# Nanobody edits against a pyridoxamine 5'-phosphate oxidase family protein

The target was a pyridoxamine 5'-phosphate oxidase family protein from Alphaproteobacteria.

Target sequence: MTDLSQPDRLDDLVNHIQFRLAAAVSDYSAPWRTPMLATIADGGSTPTLRTVVIRTVDSIAGCVRIYTDRRSDKIGQIADCSAVELGFWDPSASEQLRVAGRAQILTNADAVDTAWAGLRPEARLIYRSATVSGAPLDAATPILPDAGGRDVFTVIEIRWERWDWLWLDQHSHHRARIHWSTDGERRAEWIVP

Starting nanobody, numbered sequentially along the chain: QVQLVESGGGLVQSGDSLRLSCTASGRSLRYFTRGWYRQAPGKRRELVADINPAGKTNYADSVKGRFTISRDNTKDTVYLQMNSLKPEDTAVYYCNARPSFMPPGYWGKGTQVTVSS

A model of the two together, with the target as the first chain:
């Protein structure tokens, strides 16, 4: 029986979540590898969602990175409103993580070049498409990206501010919230599921 | 429902080997610490071996060098390879799965291992 007065269990939970986030980067079969990313459109009035792939996790800096095509809707949305949320779900473990934070489109050429160079050649092919995802299928003549797709390749860094963790256990459900300061300090608490 | 089902127990001679298996169903336990405990008549249940999600193993002193714990996350199964068995190893062996952040976790019903001299 979990005793909610035992704060050392919250440190173990944080370590568990960090392990799973690291596994999302290295294990292609990990369910947390492909979370949903929420962004805000229409001047702050409309939520939008899509699946993204977790590419890096830096637990010291408190951030994750994803790759996207700068022609996608999410880029303009993030530029207008940086508040985002990632939703992770593992149906086999009945374990959910929500990560709220701020997104930044990386402009440092060296960082983006390093990410691009690290992609497997087959992973670069999506950035070479002349068509833009979401466009009408009968749309105008395609315009090819230059530089083998590098000119549209974009890195989004999401600095986390809050984790909301939910585990649906057969005996009882459990939920915790972890608040992260800009210095990486954290405050964790068990909350009502 | 999470269920843990042990198999592989039985009666063997001193010096023999057995391999225990424990398969989970109901949910994935890939991110749980998986373990084996044993209980001999009149004794408390004791840890034999465990293995965390990263693959780090821990063994009771009495079994080091003779027993090996391993896991196969694609089958949600944990194994205990028991070599050079001694009559002192006679016990009911229970598998356990627990998260690091929340005991007591899940227990199997146990499998009997009997080692005759």
């Amino acid at each position: 029986m979990t005793d909610l007065s035992q704060p050392d269990r919250l440190d173990d939970l944080v370590n568990h979540i960090q392990f799973r986030l690291a596994a999302a980067v290295s294990d292609y079969s990990a369910p947390w590898r492909t979370p949903m990313l929420a962004t805000i459109a229409d001047g702050g009035s409309t939520p939008t969602l899509r699946t993204v792939v977790i590419r890096t996790v830096d637990s010291i800096a408190g951030c994750v990175r994803i790759y996207t095509d700068r022609r996608s809707d999410k880029i303009g949305q993030i530029a207008d409103c940086s508040a985002v949320e990632l939703g992770f779900w593992d149906p086999s473990a009945s374990e959910q993580l929500r990560v709220a934070g701020r997104a930044q489109i990386l402009t440092n050429a060296d960082a983006v070049d390093t990410a691009w160079a690290g992609l497997r050649p087959e992973a670069r092919l999506i950035y070479r498409s002349a068509t833009v995802s979401g466009a009408p299928l009968d749309a105008a003549t395609p315009i090819l990206p230059d530089a083998g797709g590098r000119d549209v390749f974009t890195v989004i860094e999401i600095r986390w501010e809050r984790w909301d963790w939910l585990w649906l256990d057969q005996h009882s459900h459990h939920r915790a919230r972890i608040h992260w300061s800009t210095d990486g300090e954290r405050r964790a608490e068990w909350i009502v599921p | 429902q999470v269920q843990l089902v042990e198999s592989g127990g039985g009666l063997v001679q001193s010096g023999d080997s057995l391999r225990l298996s424990c398969t989970a169903s109901g949910r994935s336990l890939r991110y749980f610490t998986r373990g084996w405990y044993r209980q001999a008549p009149g004794k408390r249940r004791e840890l034999v071996a465990d293995i965390n999600p990263a693959g780090k193993t821990n063994y009771a002193d009495s079994v080091k060098g003779r027993f090996t714990i391993s896991r196969d996350n694609t089958k949600d199964t944990v194994y205990l390879q028991m070599n050079s068995l001694k009559p002192e190893d006679t016990a009911v062996y229970y598998c356990n799965a627990r998260p690091s952040f929340m005991p007591p976790g899940y227990w199997g019903k146990g499998t009997q291992v009997t080692v005759s001299s």

All structures and outcomes described here were predicted by computation, and none was measured in an experiment.

1. Y31L replaced the binder's CDR1 tyrosine, which lay against Phe19 and Arg20 on a target helix. The edit was predicted to be very harmful relative to the parent, here the starting design, and was dropped. The binder could no longer be placed with confidence, perhaps because leucine lacks the flat ring that suits phenylalanine and arginine neighbours.

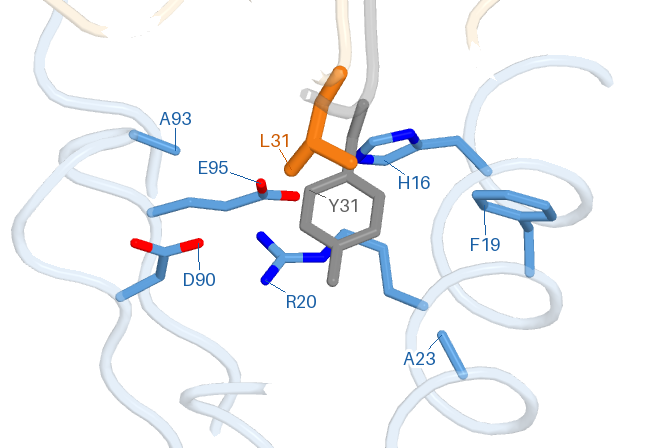
Y31L near target Phe19 and Arg20, with the old side chain gray, the new one orange and target residues blue. Here and below, any dashes link polar atoms that lie close in one sampled model; the discussion ignores those that don't recur across predictions.

2. S100N changed a CDR3 serine whose backbone hydrogen-bonded to target Arg9. The prediction was harmless but no improvement, so serine stayed. Asn100 rested against target Asp12 instead, which suggests an even trade between two small polar residues.

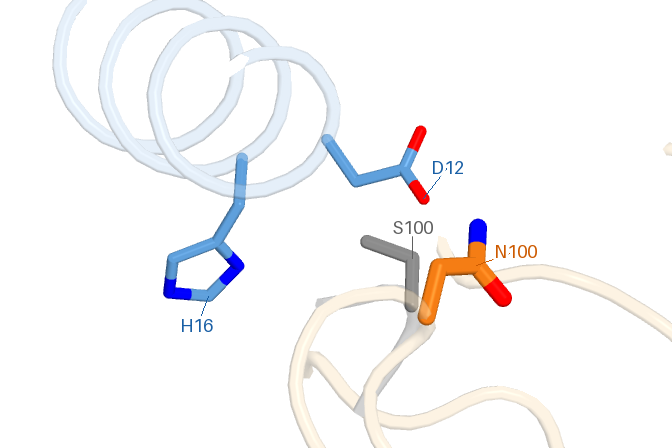
S100N beside target Asp12 and His16.

3. In CDR2, P53A removed a proline that touched target Phe19. This was predicted to be harmless, leaving the parent in place. Alanine kept the contact, so a small nonpolar side chain seemed sufficient, even without proline's rigidity.

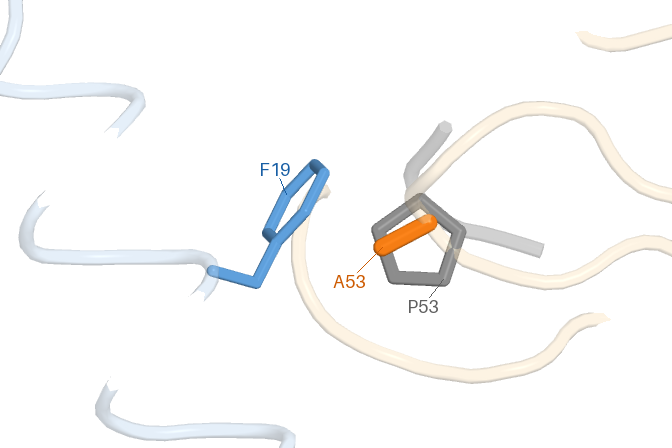
P53A next to target Phe19.

4. Y31I put isoleucine in place of the tyrosine that met target Phe19 and Arg20. It was predicted to be severely harmful and was discarded. No reliable pose emerged, as with leucine, implying that hydrophobic bulk alone could not stand in for tyrosine.

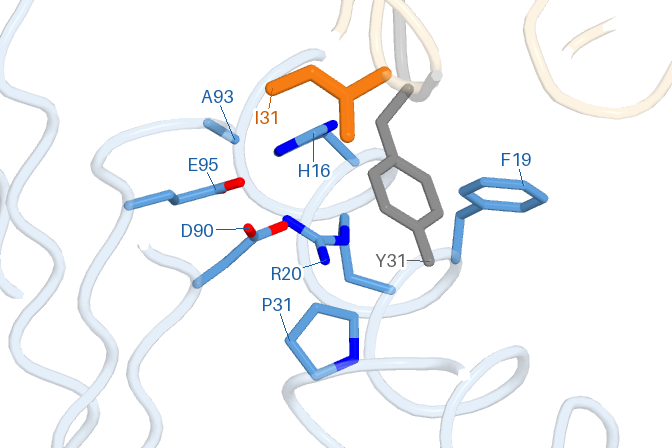
Y31I among target His16, Phe19 and Arg20.

5. F101V shrank the CDR3 phenylalanine lodged between the target's helix residues Asp12, Leu13 and His16 and its strand residues Trp165 and Trp167. The predicted effect was very harmful, and Phe101 was retained. The binder's position became uncertain, and valine was probably unable to fill the space between helix and strand.

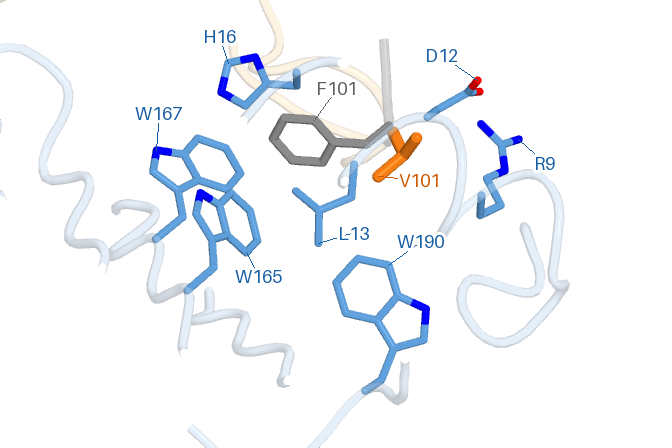
F101V with target Asp12, Leu13, His16, Trp165 and Trp167.

6. A54Y enlarged a CDR2 alanine that sat against target Phe19. Predicted to be harmful, it was not kept. Tyr54 still touched Phe19, and binder Met102 gained a contact with target Leu4. These contacts did not explain the setback, though the larger ring may have fitted less comfortably.

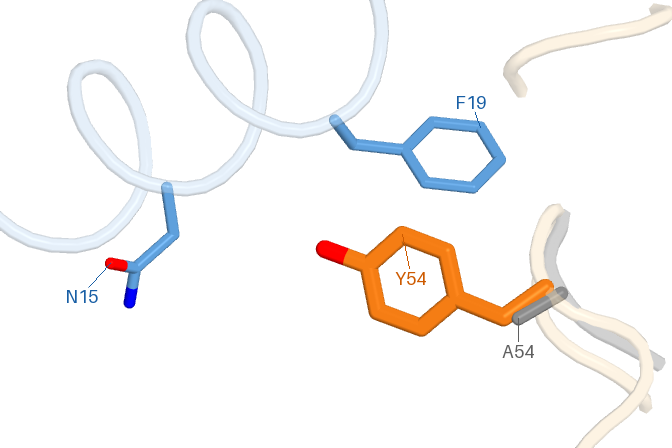
A54Y near target Asn15 and Phe19.

7. F101L substituted leucine for the ring surrounded by target Asp12, Leu13, His16, Trp165 and Trp167. This edit was predicted to be strongly harmful, and the parent stood. The complex had no dependable arrangement. Since both aliphatic replacements failed, the site probably called for the size and flatness of an aromatic ring.

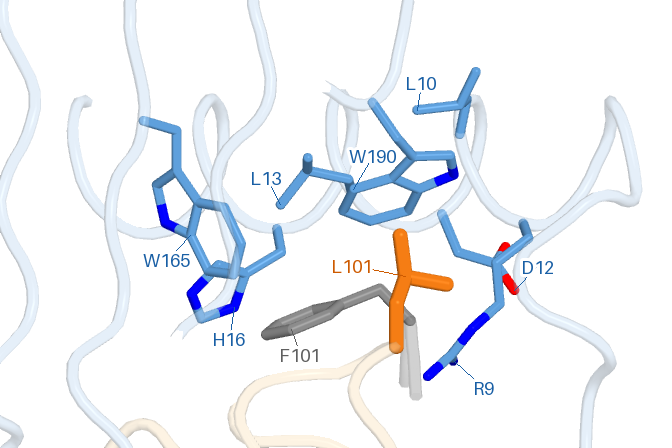
F101L among target Leu13, His16, Trp165 and Trp190.

8. P103F exchanged a CDR3 proline that leaned on target Arg9. It came out as harmless in the prediction, with no gain to carry forward. Phe103 found no lasting partner, and binder Arg27 lost its hydrogen bond to the backbone of target Ala93. Neither lost contact appeared essential.

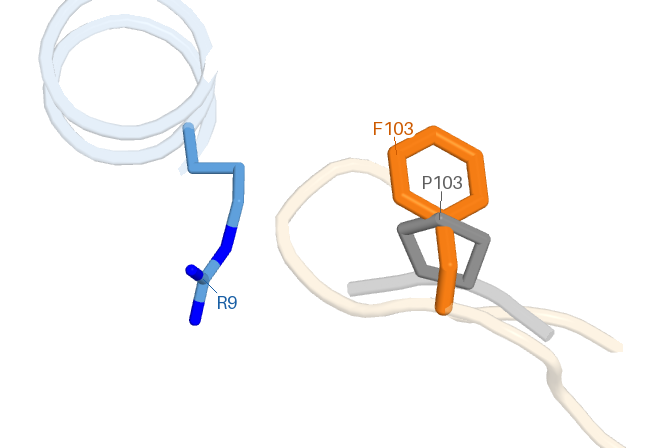
P103F beside target Arg9.

9. M102S shortened the CDR3 methionine that reached target Thr2, Trp167, His174 and Trp190. The edit was predicted to be harmless, and the parent was left unchanged. Serine kept only the Trp167 contact. Methionine's wider reach apparently added little, so touching many residues need not make a position important.

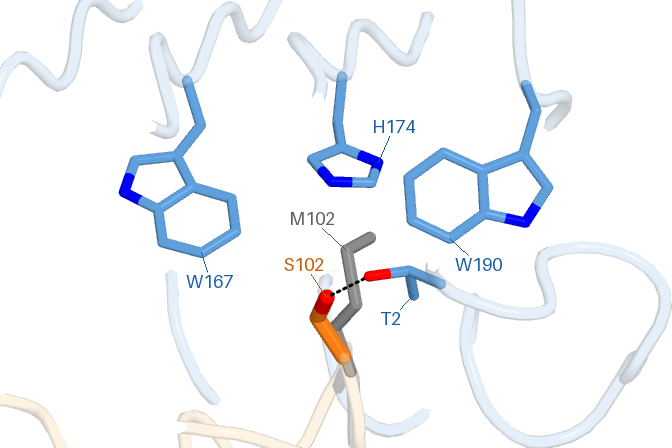
M102S with target Thr2, Trp167, His174 and Trp190.

10. F32T replaced a CDR1 phenylalanine that contacted target Trp167. It was predicted to be helpful, and this design became the parent. Thr32 made no steady contact with the target, but binder Arg27 gained a salt bridge to target Asp169. Removing the bulky ring may have let the loop settle where those opposite charges could pair.

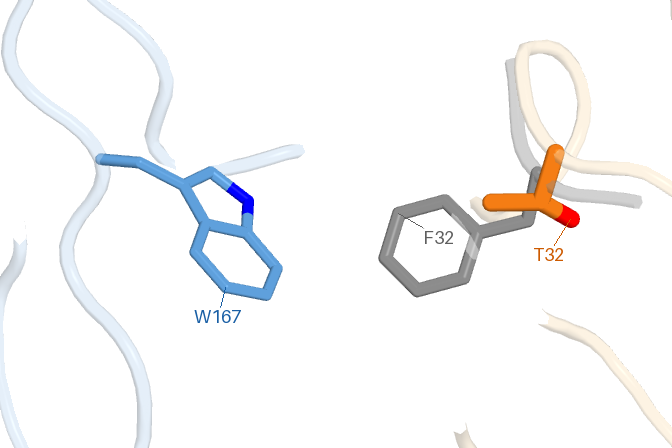
F32T next to target Trp167.

11. Y106M took away the CDR3 tyrosine that hydrogen-bonded to target Asp169. Against the new parent it was predicted to be harmful, so it was dropped. Met106 held no stable contact, and framework Val2 of the binder lost both its packing and its backbone hydrogen bond with target Gln170. Tyrosine, with a hydroxyl that methionine lacks, likely steadied this part of the interface.

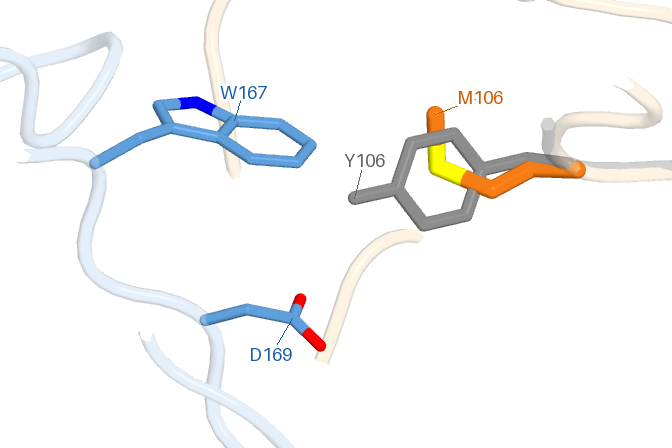
Y106M near target Trp167 and Asp169.

12. Y31T placed a small polar residue where tyrosine had covered target Phe19 and Arg20. The prediction was very harmful, and tyrosine remained. No trustworthy pose was found. A hydroxyl on a short side chain failed just as leucine and isoleucine had, pointing to the ring as the likely missing feature.

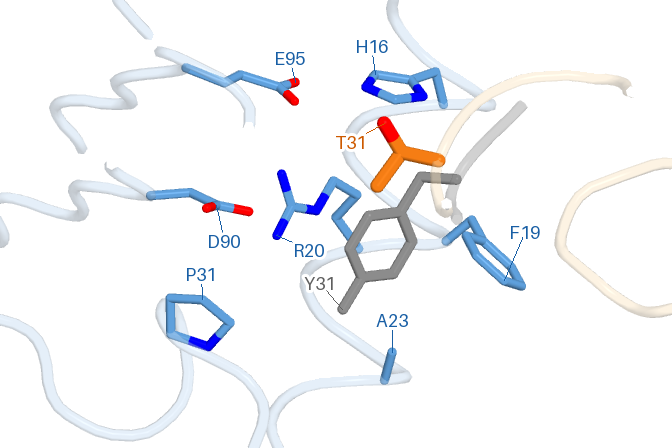
Y31T among target Phe19, Arg20 and Ala23.

13. S28P altered a CDR1 serine that touched Ser92 in a target loop and shared a backbone-to-backbone hydrogen bond with it. The edit was predicted to be harmful and was set aside. Pro28 kept the packing but not the bond, while binder Ser100 gained a contact with target Asp12. Proline has no amide hydrogen and restricts the backbone, and either property could have broken the pairing.

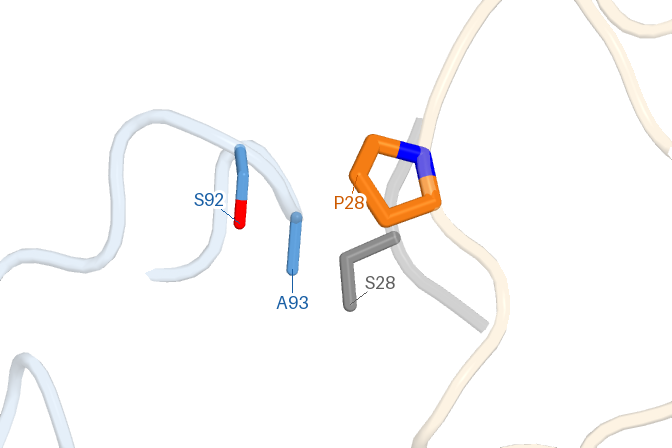
S28P beside target Ser92 and Ala93.

14. P103L replaced a proline that, in this parent, only grazed target Arg9. It was predicted to be harmless, with no advantage, and was not adopted. Leucine brushed Arg9 just as lightly. Binder Ser100 gained hydrogen bonds from its backbone to target Arg9 and to the backbone of target Asp12, while binder Met102 lost target His174. These shifts may have cancelled out.

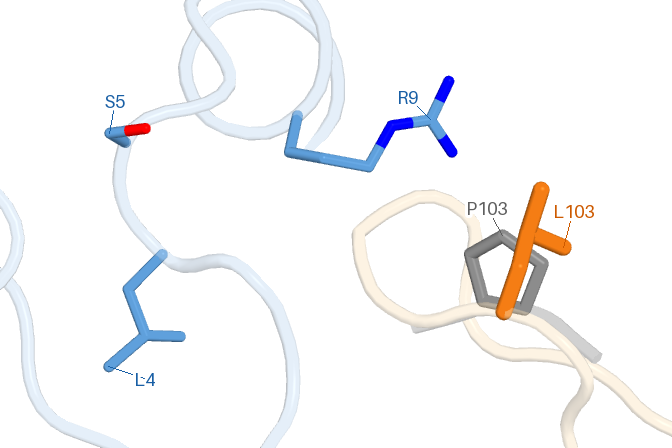
P103L with target Leu4, Ser5 and Arg9.

15. P99L changed the CDR3 proline resting on target Trp167. Predicted to be helpful, it joined F32T in the parent. Leu99 reached target His16 and Trp165 as well as Trp167. Binder Phe101 left Trp167 and gained target Arg9 and Trp190, and binder Tyr106 packed against target Asp169. The longer nonpolar side chain probably filled the gap between helix and strand more fully.

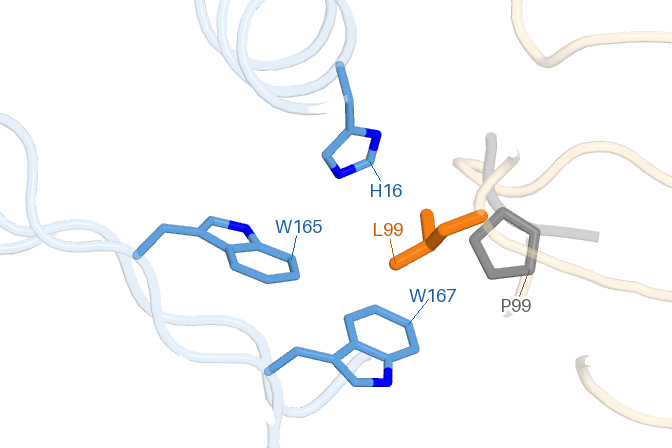
P99L among target His16, Trp165 and Trp167.

16. P104H edited a CDR3 proline that had no consistent contact with the target. This round's edit was predicted to be helpful and was carried forward. His104 had no such contact either, but binder Ser100 gained a hydrogen bond to target Asp12. Binder Leu99 lost target Trp165, and binder Phe101 lost a backbone hydrogen bond to target Arg9. The contacts gave no clear explanation, although a change in loop shape was plausible.

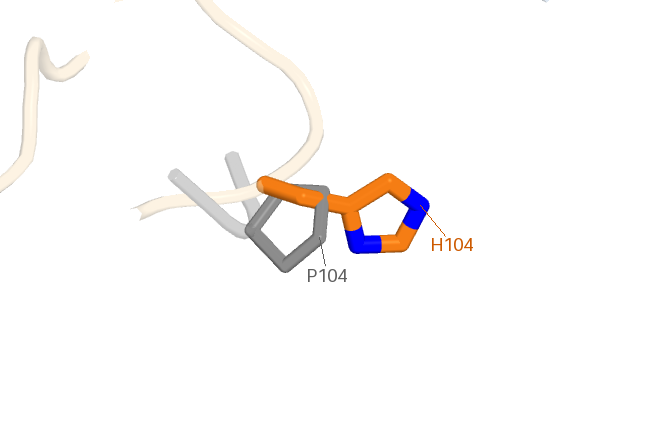
P104H, with no target residue close enough to draw.

17. R98H swapped a CDR3 arginine that did not steadily engage the target. The change was predicted to be harmless but brought no benefit, so arginine stayed. His98 likewise had no regular partner, suggesting that the interface did not depend on a long, charged side chain there.

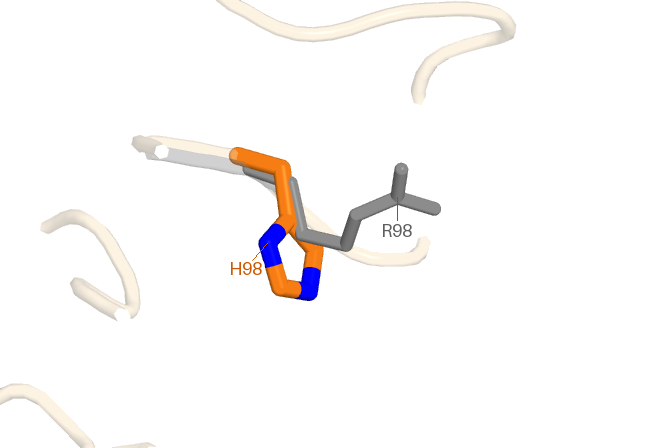
R98H, with no target residue near enough to be shown.

The best design carried F32T/P99L/P104H. Together these edits were predicted to be very helpful relative to the start, and the interface was modelled with confidence.

Final sequence: QVQLVESGGGLVQSGDSLRLSCTASGRSLRYTTRGWYRQAPGKRRELVADINPAGKTNYADSVKGRFTISRDNTKDTVYLQMNSLKPEDTAVYYCNARLSFMPHGYWGKGTQVTVSS

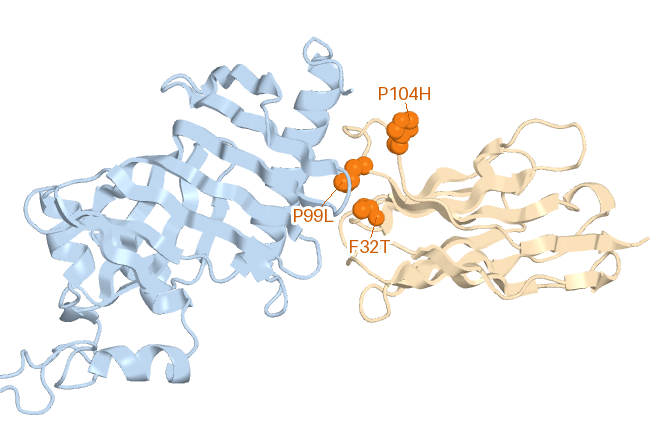
The final complex, with the target pale blue, the binder pale orange and the side chains of F32T/P99L/P104H as orange spheres.

Against this target, the predictions favored two aromatic anchors on the binder: Tyr31 against target Phe19 and Arg20, and Phe101 between the helix bearing Leu13 and His16 and the target's strand tryptophans. Every replacement tried at either position was very harmful, though none was aromatic. They also favored Ser28, whose backbone paired with target Ser92, and Tyr106 near target Asp169, although that tyrosine was not among the final design's contacts. Binder Arg27 and Arg30 formed salt bridges with target Asp169 and Asp27, respectively, but neither was tested by an edit.

The predicted gains came from residues around the anchors: the smaller threonine at 32, a nonpolar leucine at 99 against target Trp167, and histidine in place of proline at 104. The first and last of these probably acted indirectly. Binder positions 53, 98, 100, 102 and 103 tolerated the substitutions tried without improving. The changes to avoid were removing either anchor ring, proline at 28, a bulky tyrosine at 54 and methionine at 106.